# Mutations in a minibinder against an Oceanospirillales GIY-YIG domain-containing protein

Target sequence: MRAVPRLPISTVPKKRPRPFRRPTTCCANTAVVSADSSSVWWLYLIATNTGSLYCGISTDVQRRFSEHSHDPKKGARSLRGRGPLTLKFSAQAGSHSAALKAEYAVKRLTRAQKLSLIQGDTALMQRVGLSPE

Starting binder, 76 residues: SSYIKAYKNYAVKRFREKVKEGKFDKSNVMDSADRENAYENFLEELAEGLSEEDFDELFDAAYDELDEIMIPWLLQ

Predicted structure:
Amino acid sequence: MRAVPRLPISTVPKKRPRPFRRPTTCCANTAVVSADSSSVWWLYLIATNTGSLYCGISTDVQRRFSEHSHDPKKGARSLRGRGPLTLKFSAQAGSHSAALKAEYAVKRLTRAQKLSLIQGDTALMQRVGLSPE
Amino acid sequence: SSYIKAYKNYAVKRFREKVKEGKFDKSNVMDSADRENAYENFLEELAEGLSEEDFDELFDAAYDELDEIMIPWLLQ
């Protein structure tokens, strides 16, 4: 068994791009929005068993929360062994760039301010780049 | 501990070099947990021989500074 793949430029050549992301049909109908639902980024806060708050971003908060809770390979290192976890907050940030900026801003908040986000402080949400709805 | 702080400063310097060299694939670090895993892998390669407790201290000490390097790079 040779460890070095030869030059086949396509080891899985023409491997279809993610079939669940039908690029062409995305352009043809509401599938554009549906096929790109994973491109809308959310910011979320998770409480650990001791009540500490983890801030993360994802295109699919429910899947990511499940991975943090149940998958030691895919879950965040900082949440490992800290269950049970509770999803306390989620809000849309928009693009990946917007989500990164929101994450940076939220991570600089005090614990009291993060609790204010959880309680629905819409002014703070807007200041950190999150949609209140 | 003071030696972990010195180790963290070295790690941050090396991480900045690694990002500048293009050693990270943006598609593999777009999500918060994927960034944590990338940082863990980077620090494990750099810090072989630390106890788990010392490694955890290093990771916790470095995390924010690694994000301050990675996030602006992701935003480019």

The site on the GIY-YIG protein combined a strand surface (Trp41, Tyr54 to Ser58), a basic region (Arg63, Arg64, Arg77, Arg80) and a helical face running from His96 to Lys107. The binder met it with a loop, helix 2 and helix 3. All structures and effects described here were computed, and none was measured. Mutations always refer to the binder, and each variant was made from and compared with the baseline, the best design up to that point.

## The loop and helix 2

The first variant, p.Met30Ser + p.Asp31Glu, was far more likely to bind, by the model. In the loop, Ser30 preserved methionine's contact with target Trp41 and its backbone hydrogen bond to His96. Glu31 kept the salt bridge to target Arg64, added one to Arg63, and hydrogen-bonded to Ser58 and the Thr59 backbone. Its longer reach probably helped, although the mutations were not separated. Both entered the baseline.

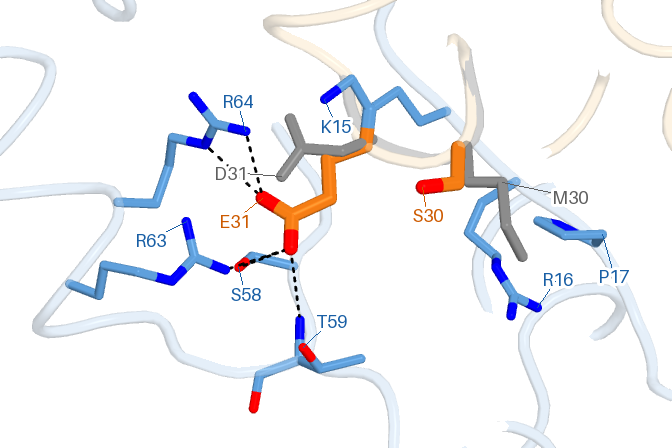
The p.Met30Ser + p.Asp31Glu site near target Ser58, Thr59, Arg63 and Arg64, with old side chains gray, new ones orange and target residues blue. In every panel, a dashed line is a polar contact in that particular model; the text follows the consensus of the predictions, so the two can differ.

Predicted binding was much weaker with p.Arg35Trp + p.Glu36Asp, both in helix 2. Trp35 lay against target Ile57, Leu100 and Glu103 but gave up the salt bridge to Glu103. The shorter Asp36 bonded to target Tyr54 instead of Ser78. The new contacts apparently did not replace the polar ones lost.

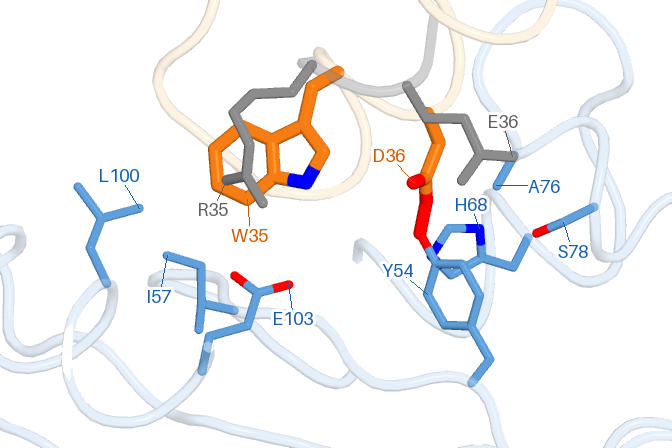
Mutations p.Arg35Trp + p.Glu36Asp with target Tyr54, Ile57, Ser78 and Glu103.

The pair p.Glu31Arg + p.Phe55Tyr was far inferior by the score, and the model could not place it reliably. Arg31 put a positive charge where glutamate had paired with target Arg63 and Arg64, suggesting repulsion. Tyr55 added a hydroxyl to a helix 3 ring that had rested against target Arg77.

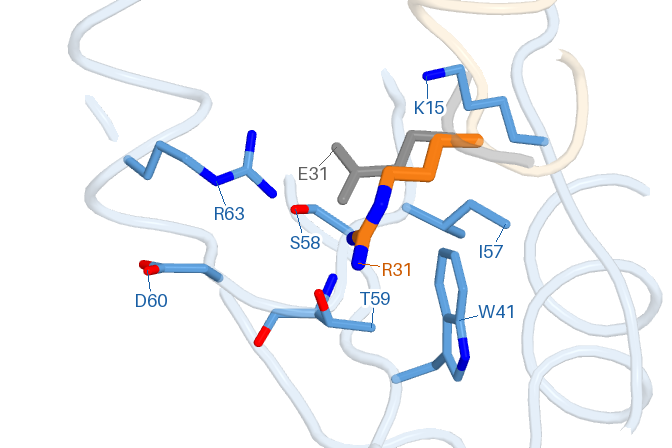
Mutation p.Glu31Arg overlaid on the baseline pose, near target Trp41, Ser58 and Arg63.

Shortening two helix 2 side chains with p.Glu36Ala + p.Glu40Asp was predicted to impair binding severely. Ala36 only grazed target Ala76 and lost the hydrogen bonds to Ser78. Asp40 retained the salt bridge to target Arg77 but not that to Arg80, so length appeared to matter as well as charge.

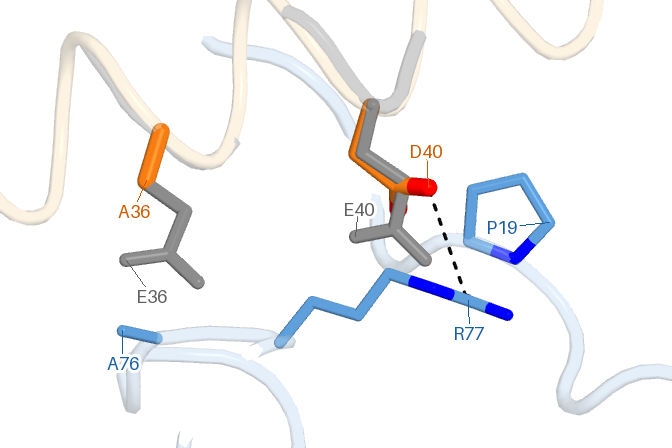
Mutations p.Glu36Ala + p.Glu40Asp beside target Ala76 and Arg77.

## Around target Ile57, Arg64 and Glu103

With p.Ser32Pro + p.Tyr63Glu, the binder was far less likely to bind, by the model, and its placement was uncertain. Ser32 in helix 2 had hydrogen-bonded to target Glu103 and the Ile57 backbone, but proline has no donor to offer. Tyr63 in helix 3 had only brushed target Lys107.

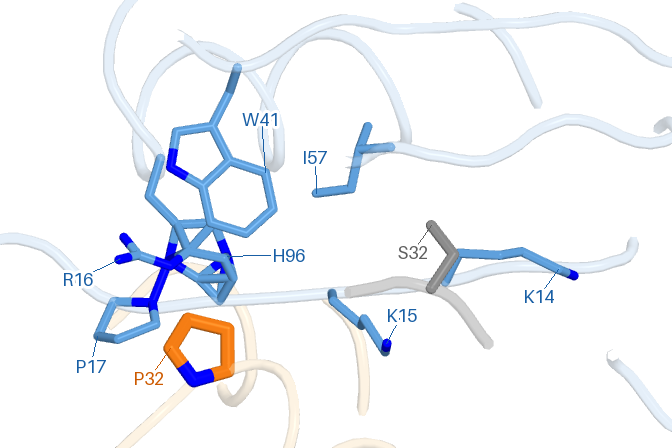
Mutation p.Ser32Pro overlaid on the baseline pose, near target Trp41, Ile57 and His96.

The variant p.Val29Lys + p.Asp34Asn scored as greatly inferior and yielded no dependable complex. Loop residue Val29 had made no stable contact, whereas Asp34 had formed a salt bridge with target Arg64. Removing that acid while adding a lysine probably suited the basic surface poorly.

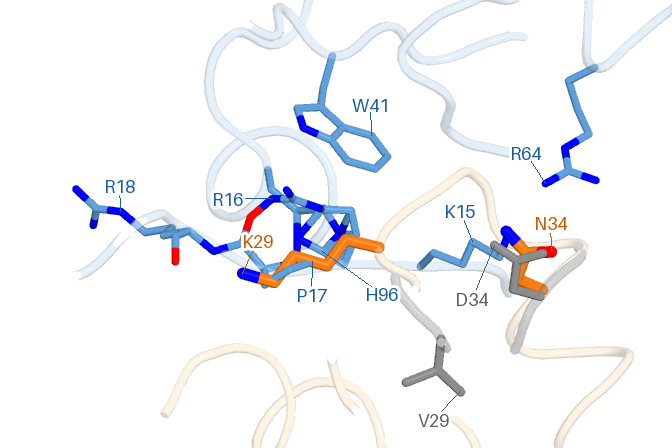
Mutations p.Val29Lys + p.Asp34Asn overlaid on the baseline pose, near target Trp41 and Arg64.

Predicted binding fell sharply for p.Arg35Glu + p.Phe55Asn, whose position on the target was unresolved. An acid replaced the salt-bridge partner of target Glu103, and the ring that had met target Arg77 was removed. Either could have been responsible.

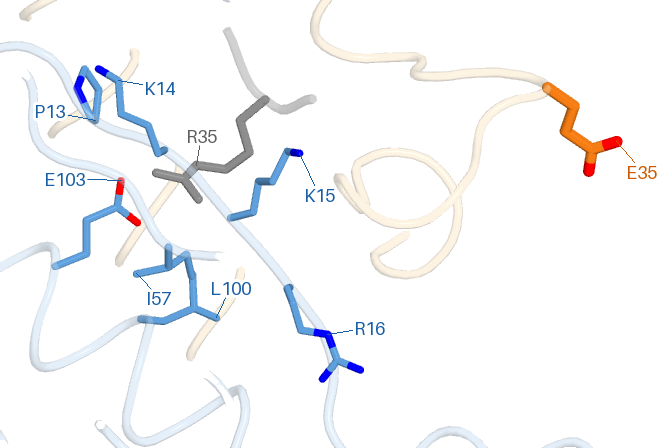
Mutation p.Arg35Glu overlaid on the baseline pose, near target Ile57, Leu100 and Glu103.

The model rated p.Ser32Asp + p.Leu75Gln much less likely to bind. Asp32 gained hydrogen bonds to target Tyr44 and Tyr54 but lost the one to Glu103, a fellow acid. In helix 3, polar Gln75 still touched target Ser97 but left Leu100 and Lys101, presumably sacrificing hydrophobic packing.

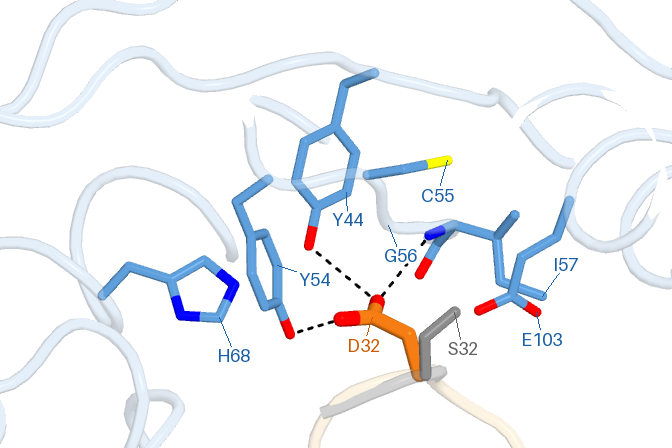
Mutation p.Ser32Asp among target Tyr44, Tyr54, Ile57 and Glu103.

For p.Arg35Asp + p.Glu68Tyr, the prediction was greatly impaired binding, with no trustworthy arrangement of the chains. Binder Glu68 in helix 3 had lacked a stable contact, so suspicion fell on again substituting an acid for the partner of target Glu103.

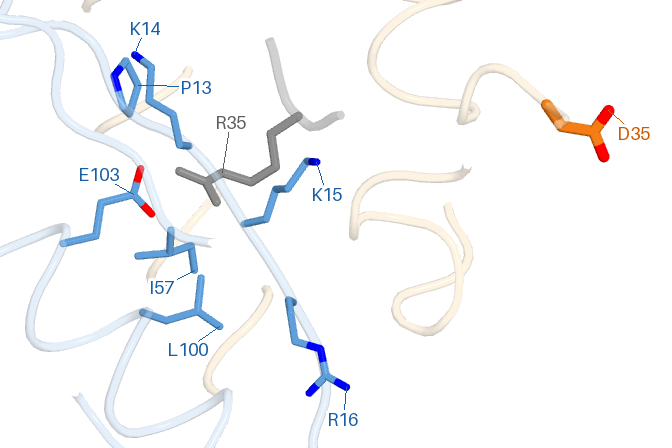
Mutation p.Arg35Asp overlaid on the baseline pose, near target Leu100 and Glu103.

The score placed p.Arg35Gln + p.Asp64Tyr far below the baseline. Neutral Gln35 merely skimmed target Leu100 and Glu103, while binder position 64 in helix 3 had no lasting contact before or after. This suggested that losing the salt bridge was costly even without introducing repulsion.

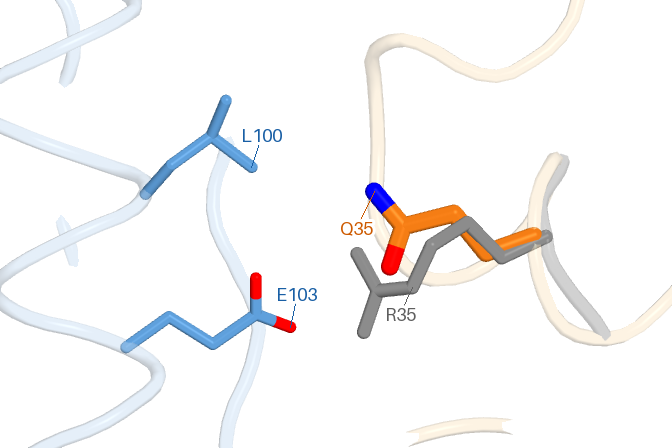
Mutation p.Arg35Gln beside target Leu100 and Glu103.

## Target Arg77 and the flanking contacts

The combination p.Tyr10Glu + p.Phe59Trp was predicted to improve binding. Position 10 in helix 1 made no persistent contact in either form. In helix 3, Trp59 lay against target Arg77 as phenylalanine had, and its larger ring may have offered a better cation–π surface, though the contacts did not establish this. Both mutations were carried forward.

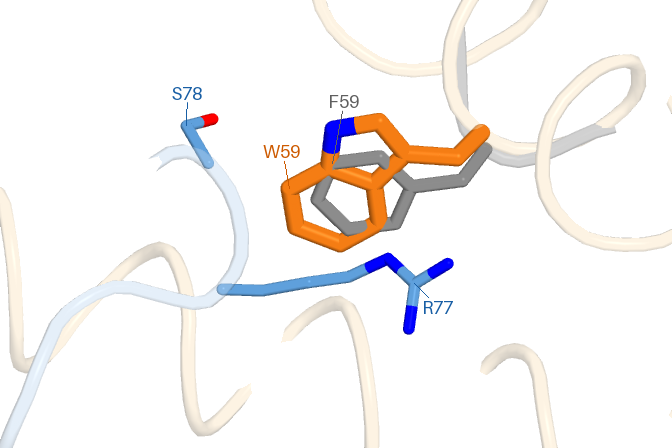
Mutation p.Phe59Trp beside target Arg77 and Ser78.

Against this new baseline, p.Glu36Ile + p.Leu74Lys gave much weaker predicted binding and no reliable docking. Isoleucine could not reproduce the side-chain hydrogen bonds of Glu36 around target Arg77 and Ser78. In helix 3, lysine put a charge where Leu74 had met hydrophobic target Leu100.

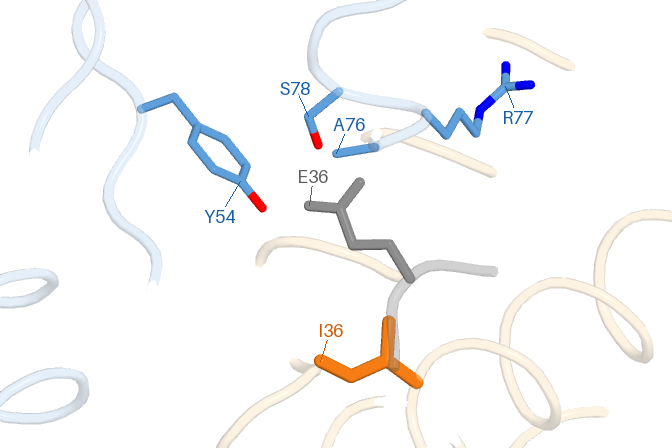
Mutation p.Glu36Ile overlaid on the baseline pose, near target Ala76, Arg77 and Ser78.

By the score, p.Ser30Val + p.Glu52Gln was greatly inferior. Val30 kept the contacts with target Trp41 and His96, and position 52 in helix 3 remained marginal, so local contacts did not explain the result. The binder did shift, breaking the salt bridge from its Asp34 to target Arg64.

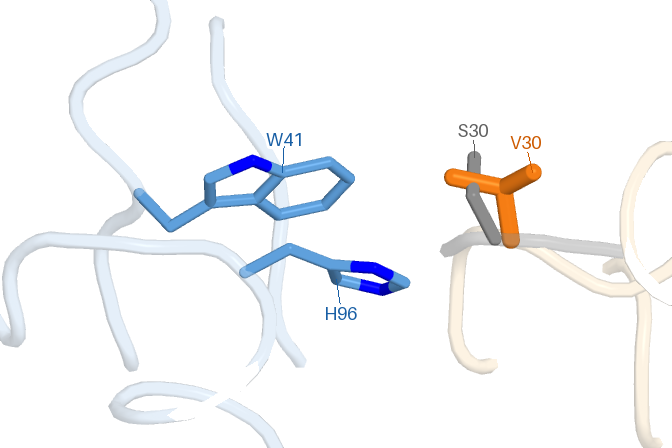
Mutation p.Ser30Val beside target Trp41 and His96.

The variant p.Asp34Arg + p.Glu40Val was much less likely to bind, by the model. Arg34 found no stable partner, and Val40 touched target Arg77 without neutralizing it. The salt bridges from these positions to target Arg64, Arg77 and Arg80 disappeared, a plausible cause.

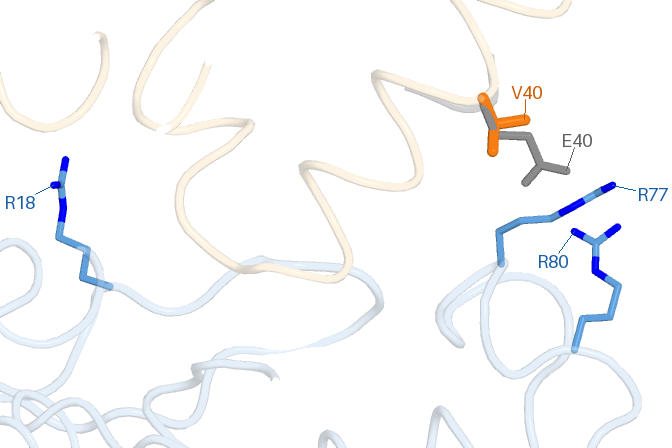
Mutation p.Glu40Val near target Arg77 and Arg80.

## The strand surface and the periphery

Introducing p.Ser30Tyr + p.Ser32Pro was predicted to impair binding greatly. Bulky Tyr30 lay against target His96 instead of Trp41, while Pro32 touched Gly56 and Glu103 without serine's hydrogen bonds. Between them, binder Glu31 lost its bonds to target Ser58, Thr59 and Arg63, suggesting that the segment was poorly seated.

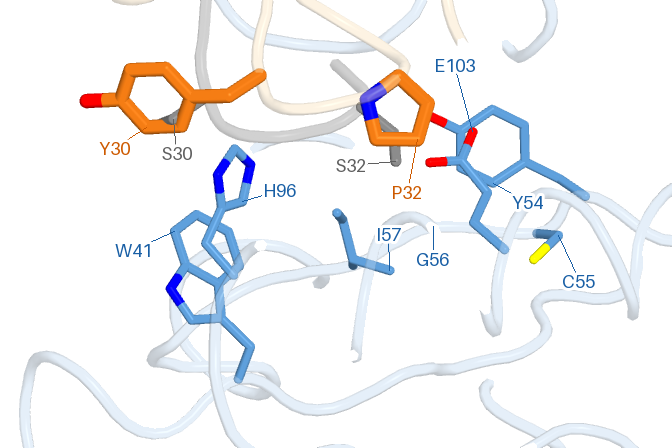
Mutations p.Ser30Tyr + p.Ser32Pro with target Trp41, Gly56, His96 and Glu103.

Far weaker predicted binding followed p.Glu31Asp + p.Arg35Leu. Asp31 kept only the contact with target Trp41, and Leu35 made no stable contact. Both positions thus forfeited their salt bridges, the first apparently through lost reach and the second through lost charge.

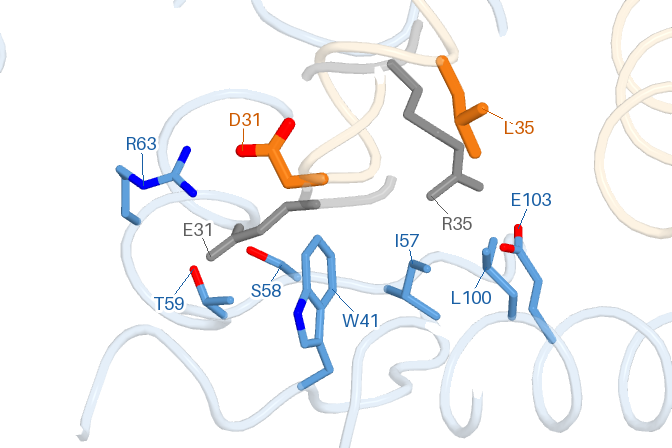
Mutations p.Glu31Asp + p.Arg35Leu near target Trp41, Arg63 and Glu103.

In helix 2, p.Ala33Ser + p.Asn37Ser proved far inferior by the score. Ser33 added a hydrogen bond to target Arg64, and position 37 still only grazed Lys73. Binder Glu31 lost its bond to the target Thr59 backbone, but the contacts hardly accounted for so large a decline.

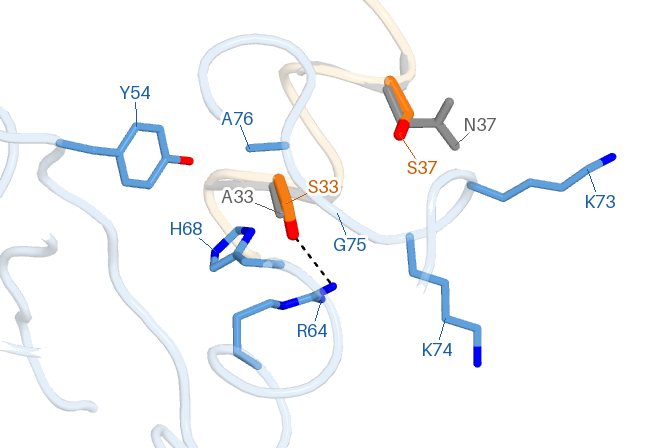
Mutations p.Ala33Ser + p.Asn37Ser near target Arg64, Lys73 and Ala76.

The model found p.Glu31Asp + p.Ala33Asn far less likely to bind. Asn33 gained hydrogen bonds to the target backbone at Lys74 and Ala76. However, Asp31 bridged to target Arg64 but not Arg63, and binder Ser32 lost its bond to target Glu103. These losses seemed to outweigh the gains.

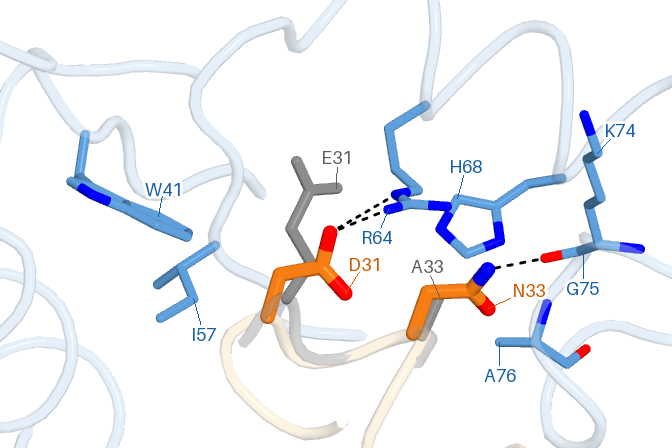
Mutations p.Glu31Asp + p.Ala33Asn near target Trp41, Arg64, Lys74 and Ala76.

Predicted binding was stronger with p.Asp25Lys + p.Pro72Leu. Neither loop position 25 nor helix 3 position 72 made a lasting contact, before or after. Replacing proline may have regularized the helix, and binder Glu68 and Ile71 now engaged target Tyr104. Similar contacts had appeared in inferior variants, however, so the cause remained uncertain. Both mutations were retained.

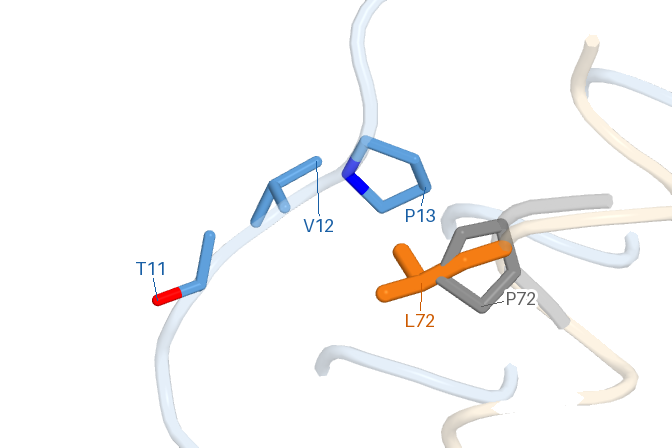
Mutation p.Pro72Leu with target Thr11, Val12 and Pro13.

## The interface as a whole

The best design carried p.Tyr10Glu + p.Asp25Lys + p.Met30Ser + p.Asp31Glu + p.Phe59Trp + p.Pro72Leu. It was far superior to the start by the score, and its interface was predicted with confidence.

Final binder: SSYIKAYKNEAVKRFREKVKEGKFKKSNVSESADRENAYENFLEELAEGLSEEDFDELWDAAYDELDEIMILWLLQ

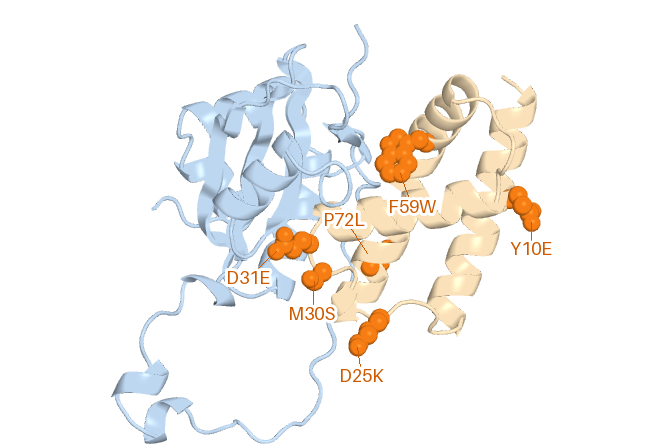
The final complex, with the target pale blue, the binder pale orange and side chains that differ from the start as orange spheres.

Because mutations came in pairs, preferences at single positions remained inferences. The predictions favored binder acids facing the target's arginines: Glu31 for Arg63 and Arg64, Asp34 for Arg64, and Glu40 for Arg77 and Arg80. They also favored small residues at binder positions 30, 32 and 33, with Ser32 bonding to the target's Ile57 backbone and Glu103. Binder Arg35 supplied the countercharge to target Glu103, and binder Glu36 hydrogen-bonded around target Ser78.

In helix 3, the favored design set Phe55, Asp56 and Trp59 against target Arg77, and hydrophobic Ile71, Leu74 and Leu75 against target Leu100. The predictions argued against shortening the interface glutamates, neutralizing or reversing salt-bridge charges, placing proline at position 32, and making positions 74 or 75 polar. New contacts generally did not compensate for disturbing the polar network of the loop and helix 2.